# Substitutions in a minibinder against the E1 domain of mouse amyloid-beta precursor protein

Target sequence: LLAEPQIAMFCGKLNMHMNVQNGKWESDPSGTKTCIGTKEGILQYCQEVYPELQITNVVEANQPVTIQNWCKRGRKQCKTHTHIVIPYRCLVGEFVSDALLVPDKCKFLHQERMDVCETHLHWHTVAKETCSEKSTNLHDYGMLLPCGIDKFRGVEFVCCPL

Starting binder sequence: SDKEDFEIAVKIILDFYDELSNHPKDFSKEDIKSFLEYLEELMKELPSYFHYFQYYYLKIKQFLSR

This is the structural model for those sequences.
């Protein structure tokens, strides 16, 4: 795939998805789907827009993105509206996060708790606080061991000097 | 018991993964393949924990394609 399967939402506008063949955001193909309030609904939407992929889960993206050309429902012409959103990544097959690049002078760390199943926000906080306790900055992170929709049993991360 | 064996295996896996991720140039492709063989043996010996071992097998295998 040229790009990672992802979806994005801004309430009041049509949902958008990443065209995995060209790396561009596209409006909802049906012209009707908008804002989704549940993780189950988000997973279902990923499956609807990528029916040829075996989407099994979702994970909130680590960083917001700027997306242009959001459309309102029922309009052929889209305004040049731009919104900053946090997309959801649509995870294919048996999800295994990509290995993190560890730059020079940075340290790789990880935490796994087999008795815990928590959200992206929980694990991001764990990573950020751990780097901060070591007087370092969180450089990059990824989720470990899926255990539910947008839920994981651990985090891997890279702390770098200030 | 299988649970005790699993807990020991987890410590070994996470220690290797930590070292590999921090110091990838210290590990040859043969070192990585040997660890993957160890994971394959764990999958056979402890099938109740297959999905955990498979997860780290796939994670560690990524280092062979660098």

All structures and outcomes described here were predicted computationally, and none was measured.

## Round 1: Y to F at position 55

Binder Y55, which lay against target V96, L144, L145 and P146, became F. With this substitution, the binder was predicted to bind worse. F55 kept all four partners and binder F6 and L14 gained contacts, so the interface did not explain the loss. The starting sequence remained the working design.

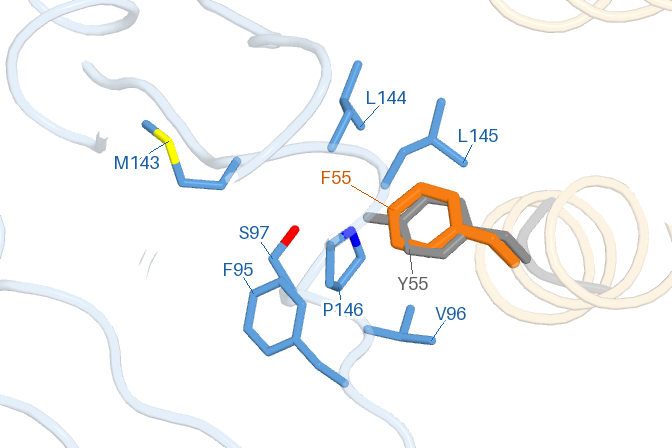
Y to F at position 55, with the old side chain gray, the new one orange and target residues, including V96 and L144 to P146, blue. Dashes in these pictures mark polar contacts in a single prediction; the description keeps to bonds found in a majority of the models.

## Round 2: Y to Q at position 55, K to Y at position 59

Y55 was replaced together with K59, which touched target V96, hydrogen-bonded to S97 and formed a salt bridge with E156. Computed binding was probably weaker, and the pair was dropped. The binder docked differently, with neither new residue in steady contact, perhaps because a hydrophobic anchor and a charge pair had both gone.

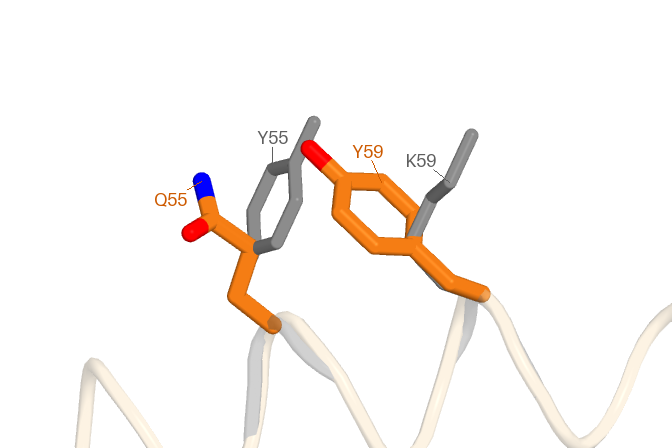
Y to Q at position 55 and K to Y at position 59, with the old binder overlaid on the new pose.

## Round 3: D to L at position 18, S to W at position 21

In the binder's first helix, D18 had rested against target H110 and S21 against target F108. The substitutions cost a large amount of predicted affinity and were discarded. The binder could not be placed reliably, leaving no contacts to show which hydrophobic replacement was responsible.

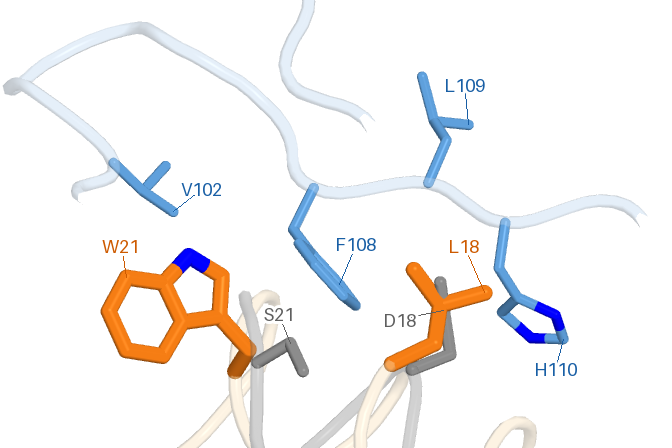
D to L at position 18 and S to W at position 21, near target V102, F108, L109 and H110.

## Round 4: Y to F at position 55, K to M at position 59

This pair removed the hydroxyl of Y55, beside target L144 to P146, and the charge that paired K59 with target E156. So modified, the binder was expected to bind about equally well, and the working design stood. Neither new residue held a steady contact in the altered pose, so the tie said little about the original site.

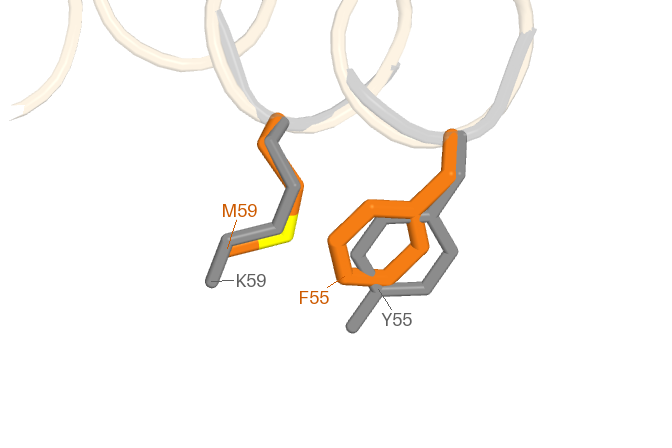
Y to F at position 55 and K to M at position 59, with the old binder superimposed on the new pose.

## Round 5: N to W at position 22, L to W at position 58

Binder N22 had touched target F108 and hydrogen-bonded to its backbone, while L58 met target V96. Much weaker binding was computed, and neither substitution was kept. No dependable arrangement of the complex emerged; two bulky indoles may have been more than the interface could accommodate.

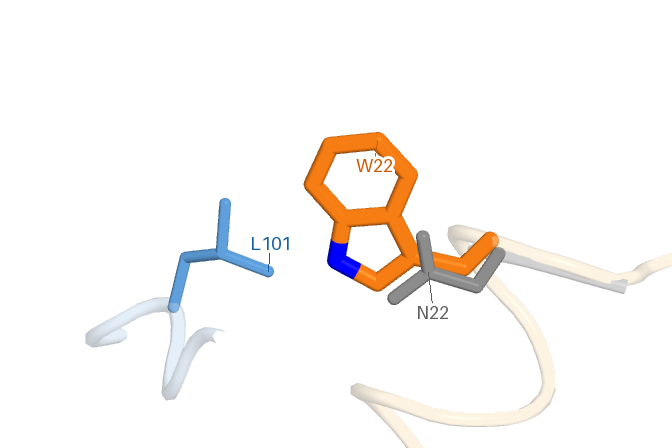
N to W at position 22 near target L101, with the old binder overlaid on the new pose.

## Round 6: N to S at position 22, Y to F at position 55

N22, bonded to target F108, was shortened, and Y55, on the target's hydrophobic patch, became F. Predicted affinity was essentially neither gained nor lost, and the pair was not adopted. S22 only grazed F108, and F55 traded target V96 for F95. New contacts from binder Q54 to target E94 and binder R66 to the target A99 backbone may have offset the lost hydrogen bond.

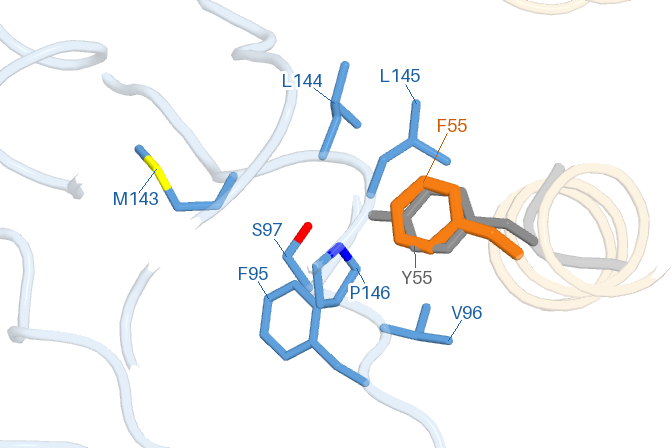
Y to F at position 55, with target F95 to S97 and M143 to P146.

## Round 7: S to I at position 21, Q to K at position 62

Binder S21 had adjoined target F108, while Q62 touched target D98 and hydrogen-bonded to the backbone of S97 and A99. With both replaced, the binder was predicted to bind worse, so the working design was retained. The pose was too uncertain to assign the loss to either substitution.

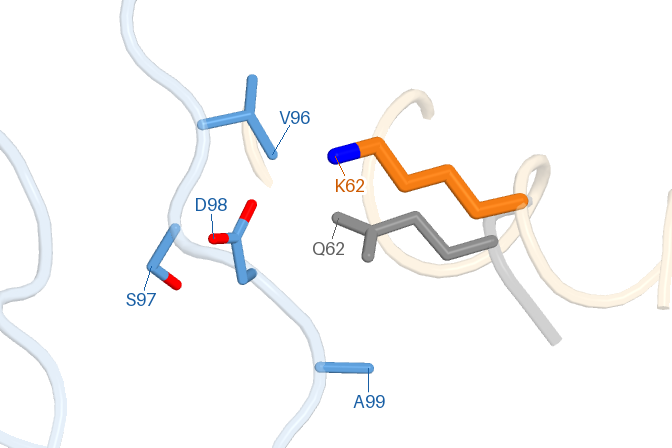
Q to K at position 62, with target V96 to A99.

## Round 8: K to H at position 59

Only K59, the partner of target V96, S97 and E156, was changed. The calculation gave weaker binding, and histidine was rejected. The binder shifted, leaving H59 without a stable partner. Shorter and mostly neutral, histidine probably could not sustain the salt bridge.

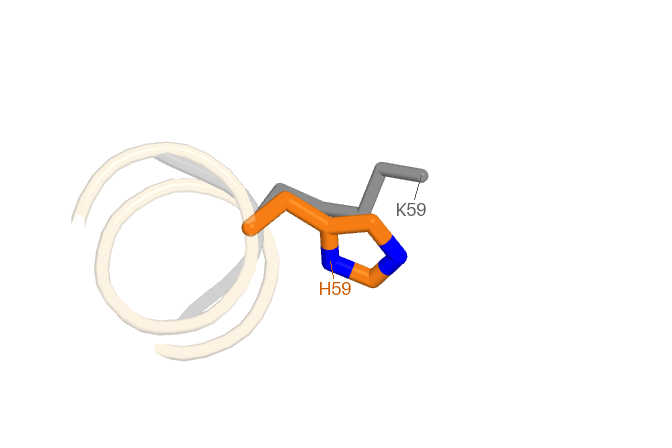
K to H at position 59, with the old binder laid over the new pose.

## Round 9: L to H at position 14

Binder L14 had sat against target H110 and E112. Its replacement left modelled affinity about where it was and was not carried forward. H14 kept both neighbours and added a hydrogen bond to E112, while binder D18 switched from packing to hydrogen bonding with H110. The cost of desolvating polar groups may have cancelled the benefit.

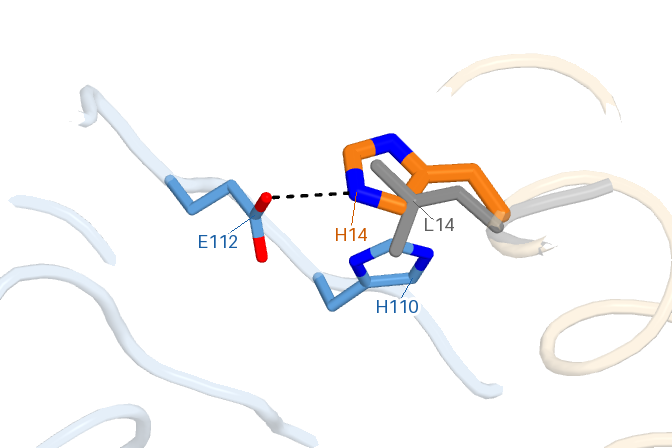
L to H at position 14, with target H110 and E112.

## Round 10: D to F at position 18, K to Y at position 59

Aromatic rings replaced D18, next to target H110, and K59, bonded to target S97 and E156. This binder was expected to bind far worse and was set aside. It had no well-defined pose, consistent with the original pose disappearing whenever position 59 had lost its charge, although F18 may have contributed.

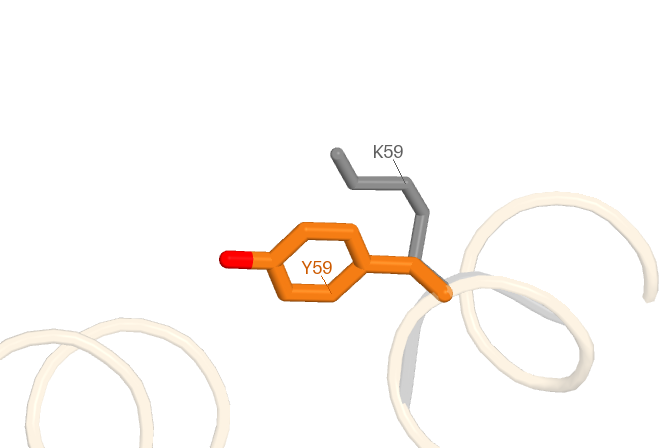
K to Y at position 59, with the old binder superimposed on the new pose.

## Round 11: Y to F at position 55, S to R at position 65

Y55 had covered target V96 and L144 to P146, whereas binder S65 had no lasting target contact. Tighter binding was computed, and this became the working design. F55 kept the same partners, and R65 made no steady contact. Because F55 alone had been unfavorable, R65 appeared to make the difference, possibly through longer-range attraction to acidic target residues.

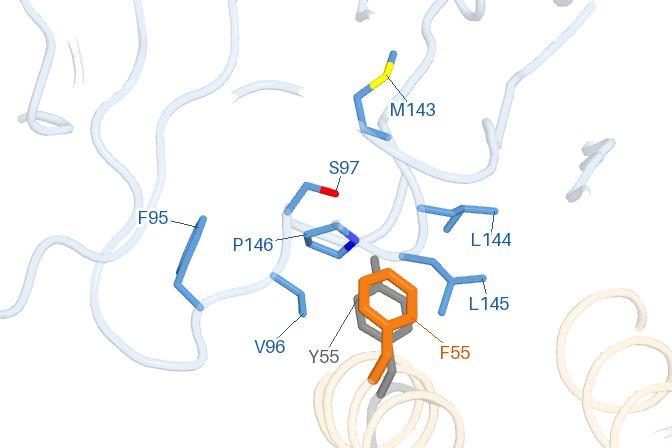
Y to F at position 55, among target F95 to S97 and M143 to P146.

## Round 12: D to E at position 18, S to I at position 21

D18, beside target H110, was lengthened, and S21, beside target F108, became branched. Predicted affinity fell sharply as a result, and both substitutions were dropped. No trustworthy pose was available to explain this, but preserving the charge at position 18 was not enough for this pair.

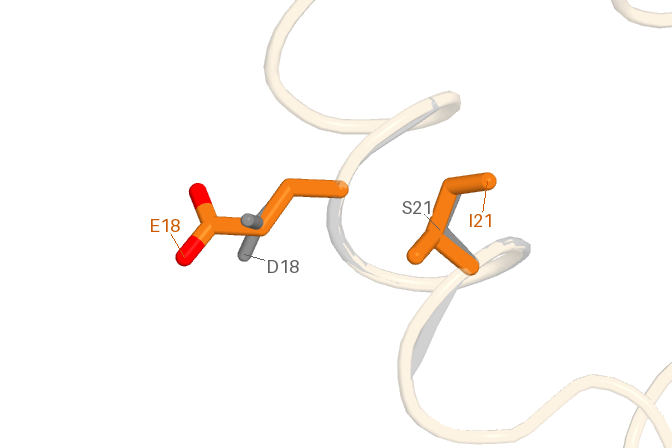
D to E at position 18 and S to I at position 21, with the old binder overlaid on the new pose.

## Round 13: D to A at position 15, K to R at position 59

Binder D15 had no consistent target partner, while K59 engaged target V96, S97 and E156. With these substitutions, the binder was predicted to bind better, and both entered the working design. R59 kept the S97 and E156 interactions and added a hydrogen bond to the target D98 backbone, although it and binder L58 no longer touched V96. A15 had no steady contact. Arginine's extra hydrogen-bond donors or the removal of a negative charge could each have helped.

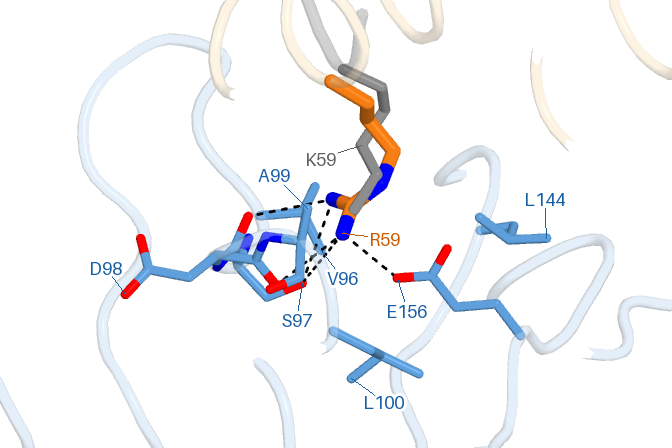
K to R at position 59, with target V96 to L100, L144 and E156.

## Round 14: S to H at position 21

S21, in contact with target F108, was replaced on its own. Computed binding was tighter, and H21 joined the working design. F108 remained its partner, and the flat, polar imidazole probably offered that ring more surface than serine had.

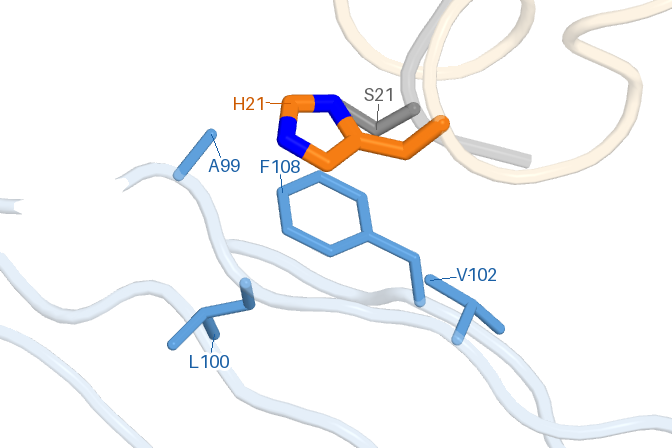
S to H at position 21, with target A99, L100, V102 and F108.

## Round 15: L to F at position 58, Q to V at position 62

Binder L58 by now lay against target E94, and Q62 still engaged target S97 to A99. The substitutions brought no clear gain or loss of predicted affinity and were not kept. F58 stayed on E94 and V62 retained only D98, while binder R59 exchanged its D98 hydrogen bond for contact with target V96. The glutamine's hydrogen bonds therefore seemed dispensable.

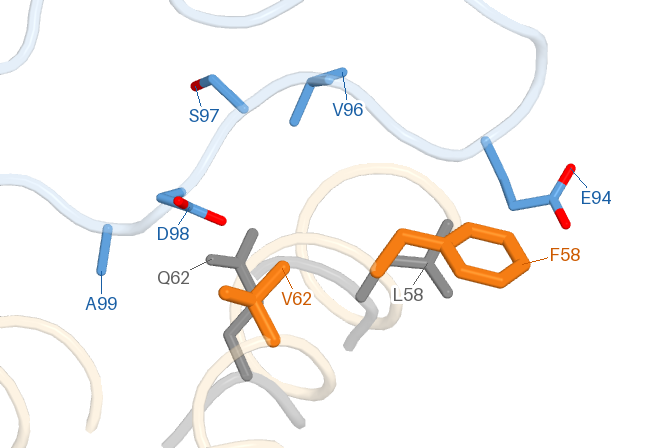
L to F at position 58 and Q to V at position 62, with target E94 and V96 to A99.

## Round 16: H to L at position 21, L to N at position 58

Binder H21 had contacted target F108, and L58 target E94. With both changed, the binder was expected to bind much worse, and the working design stood. L21 still met F108, and N58 moved to target F95. Binder R59 gained target A99 but lost a hydrogen bond to S97, and binder Q62 lost its hold on S97 and D98. This loosening and the missing imidazole may both have mattered.

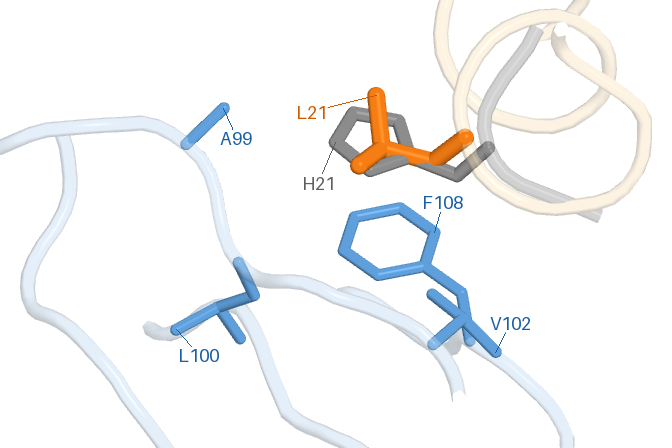
H to L at position 21, with target A99, L100, V102 and F108.

## Round 17: R to K at position 59, Q to L at position 62

R59 had bonded to target S97, D98 and E156, and Q62 to the target backbone at S97 and A99. Computed binding was essentially unaltered, and neither substitution was retained. K59 held S97 and E156 and touched target V96, while L62 lay against V96 and D98. This packing, with a new salt bridge from binder R65 to D98, may have compensated for the lost hydrogen bonds.

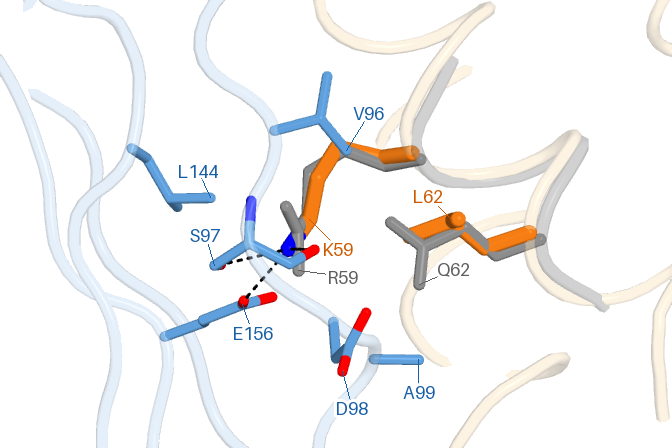
R to K at position 59 and Q to L at position 62, with target V96 to A99, L144 and E156.

## Round 18: Y to L at position 52, F to M at position 55

Binder Y52 had hydrogen-bonded to target E112 and touched E112, M114 and L145, while F55 covered target L144 to P146. Much predicted affinity was lost, and the pair was rejected. L52 reached only L145, and binder Y56 also lost its bond to E112. M55 kept its partners and added target V96. Despite new contacts elsewhere, the weakened hold on E112 was a plausible cause, although neither substitution was tested alone.

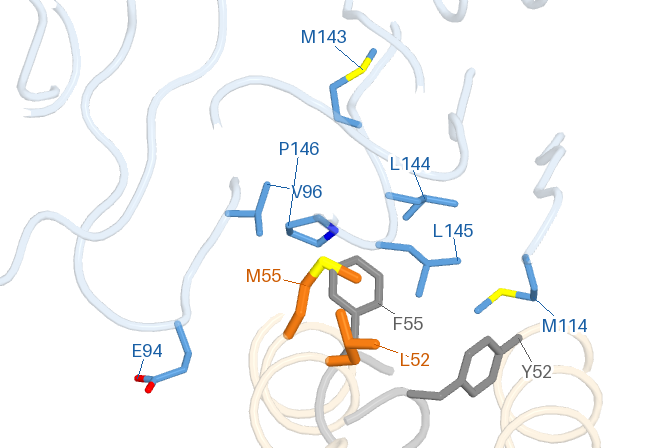
Y to L at position 52 and F to M at position 55, with target E94, V96, M114 and M143 to P146.

## The final design

The best design was the one from round 14, carrying A15, H21, F55, R59 and R65. It was predicted to bind far better than the starting binder, with a confidently modelled interface.

Final binder sequence: SDKEDFEIAVKIILAFYDELHNHPKDFSKEDIKSFLEYLEELMKELPSYFHYFQFYYLRIKQFLRR

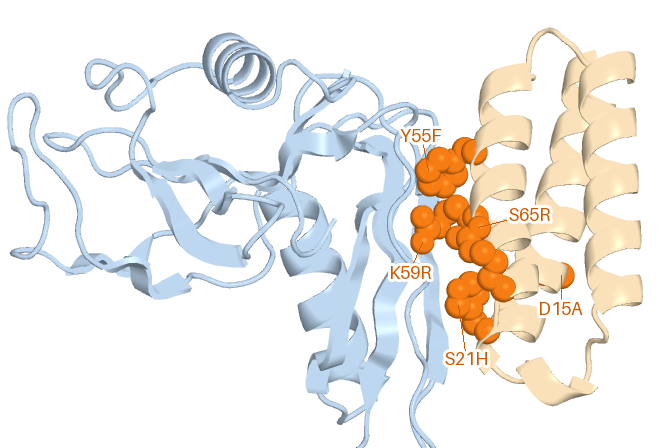
The final complex, with the target pale blue, the binder pale orange and the substituted side chains as orange spheres.

## What the predictions favored

On the binder's third helix, the predictions favored a long, positively charged side chain at position 59, linking target E156 to the loop around S97. They also favored aromatic residues at positions 52, 55 and 56 around target L145, with Y52 and Y56 hydrogen-bonding to target E112, although position 56 was never varied. Position 62 tolerated valine or leucine in paired substitutions, and arginine at position 65 appeared helpful without a steady contact.

On the first helix, histidine was preferred at position 21 against target F108, and position 14 accepted leucine or histidine. Binder Y17, D18 and N22 completed this face, meeting target F108, H110 and E156.

The predictions argued against neutral residues at position 59, which never preserved the original pose, and against removing the rings at positions 52 and 55 together. Replacing D18, placing isoleucine, leucine or tryptophan at position 21, and introducing tryptophans at positions 22 and 58 were also disfavored, though all were tested only in pairs.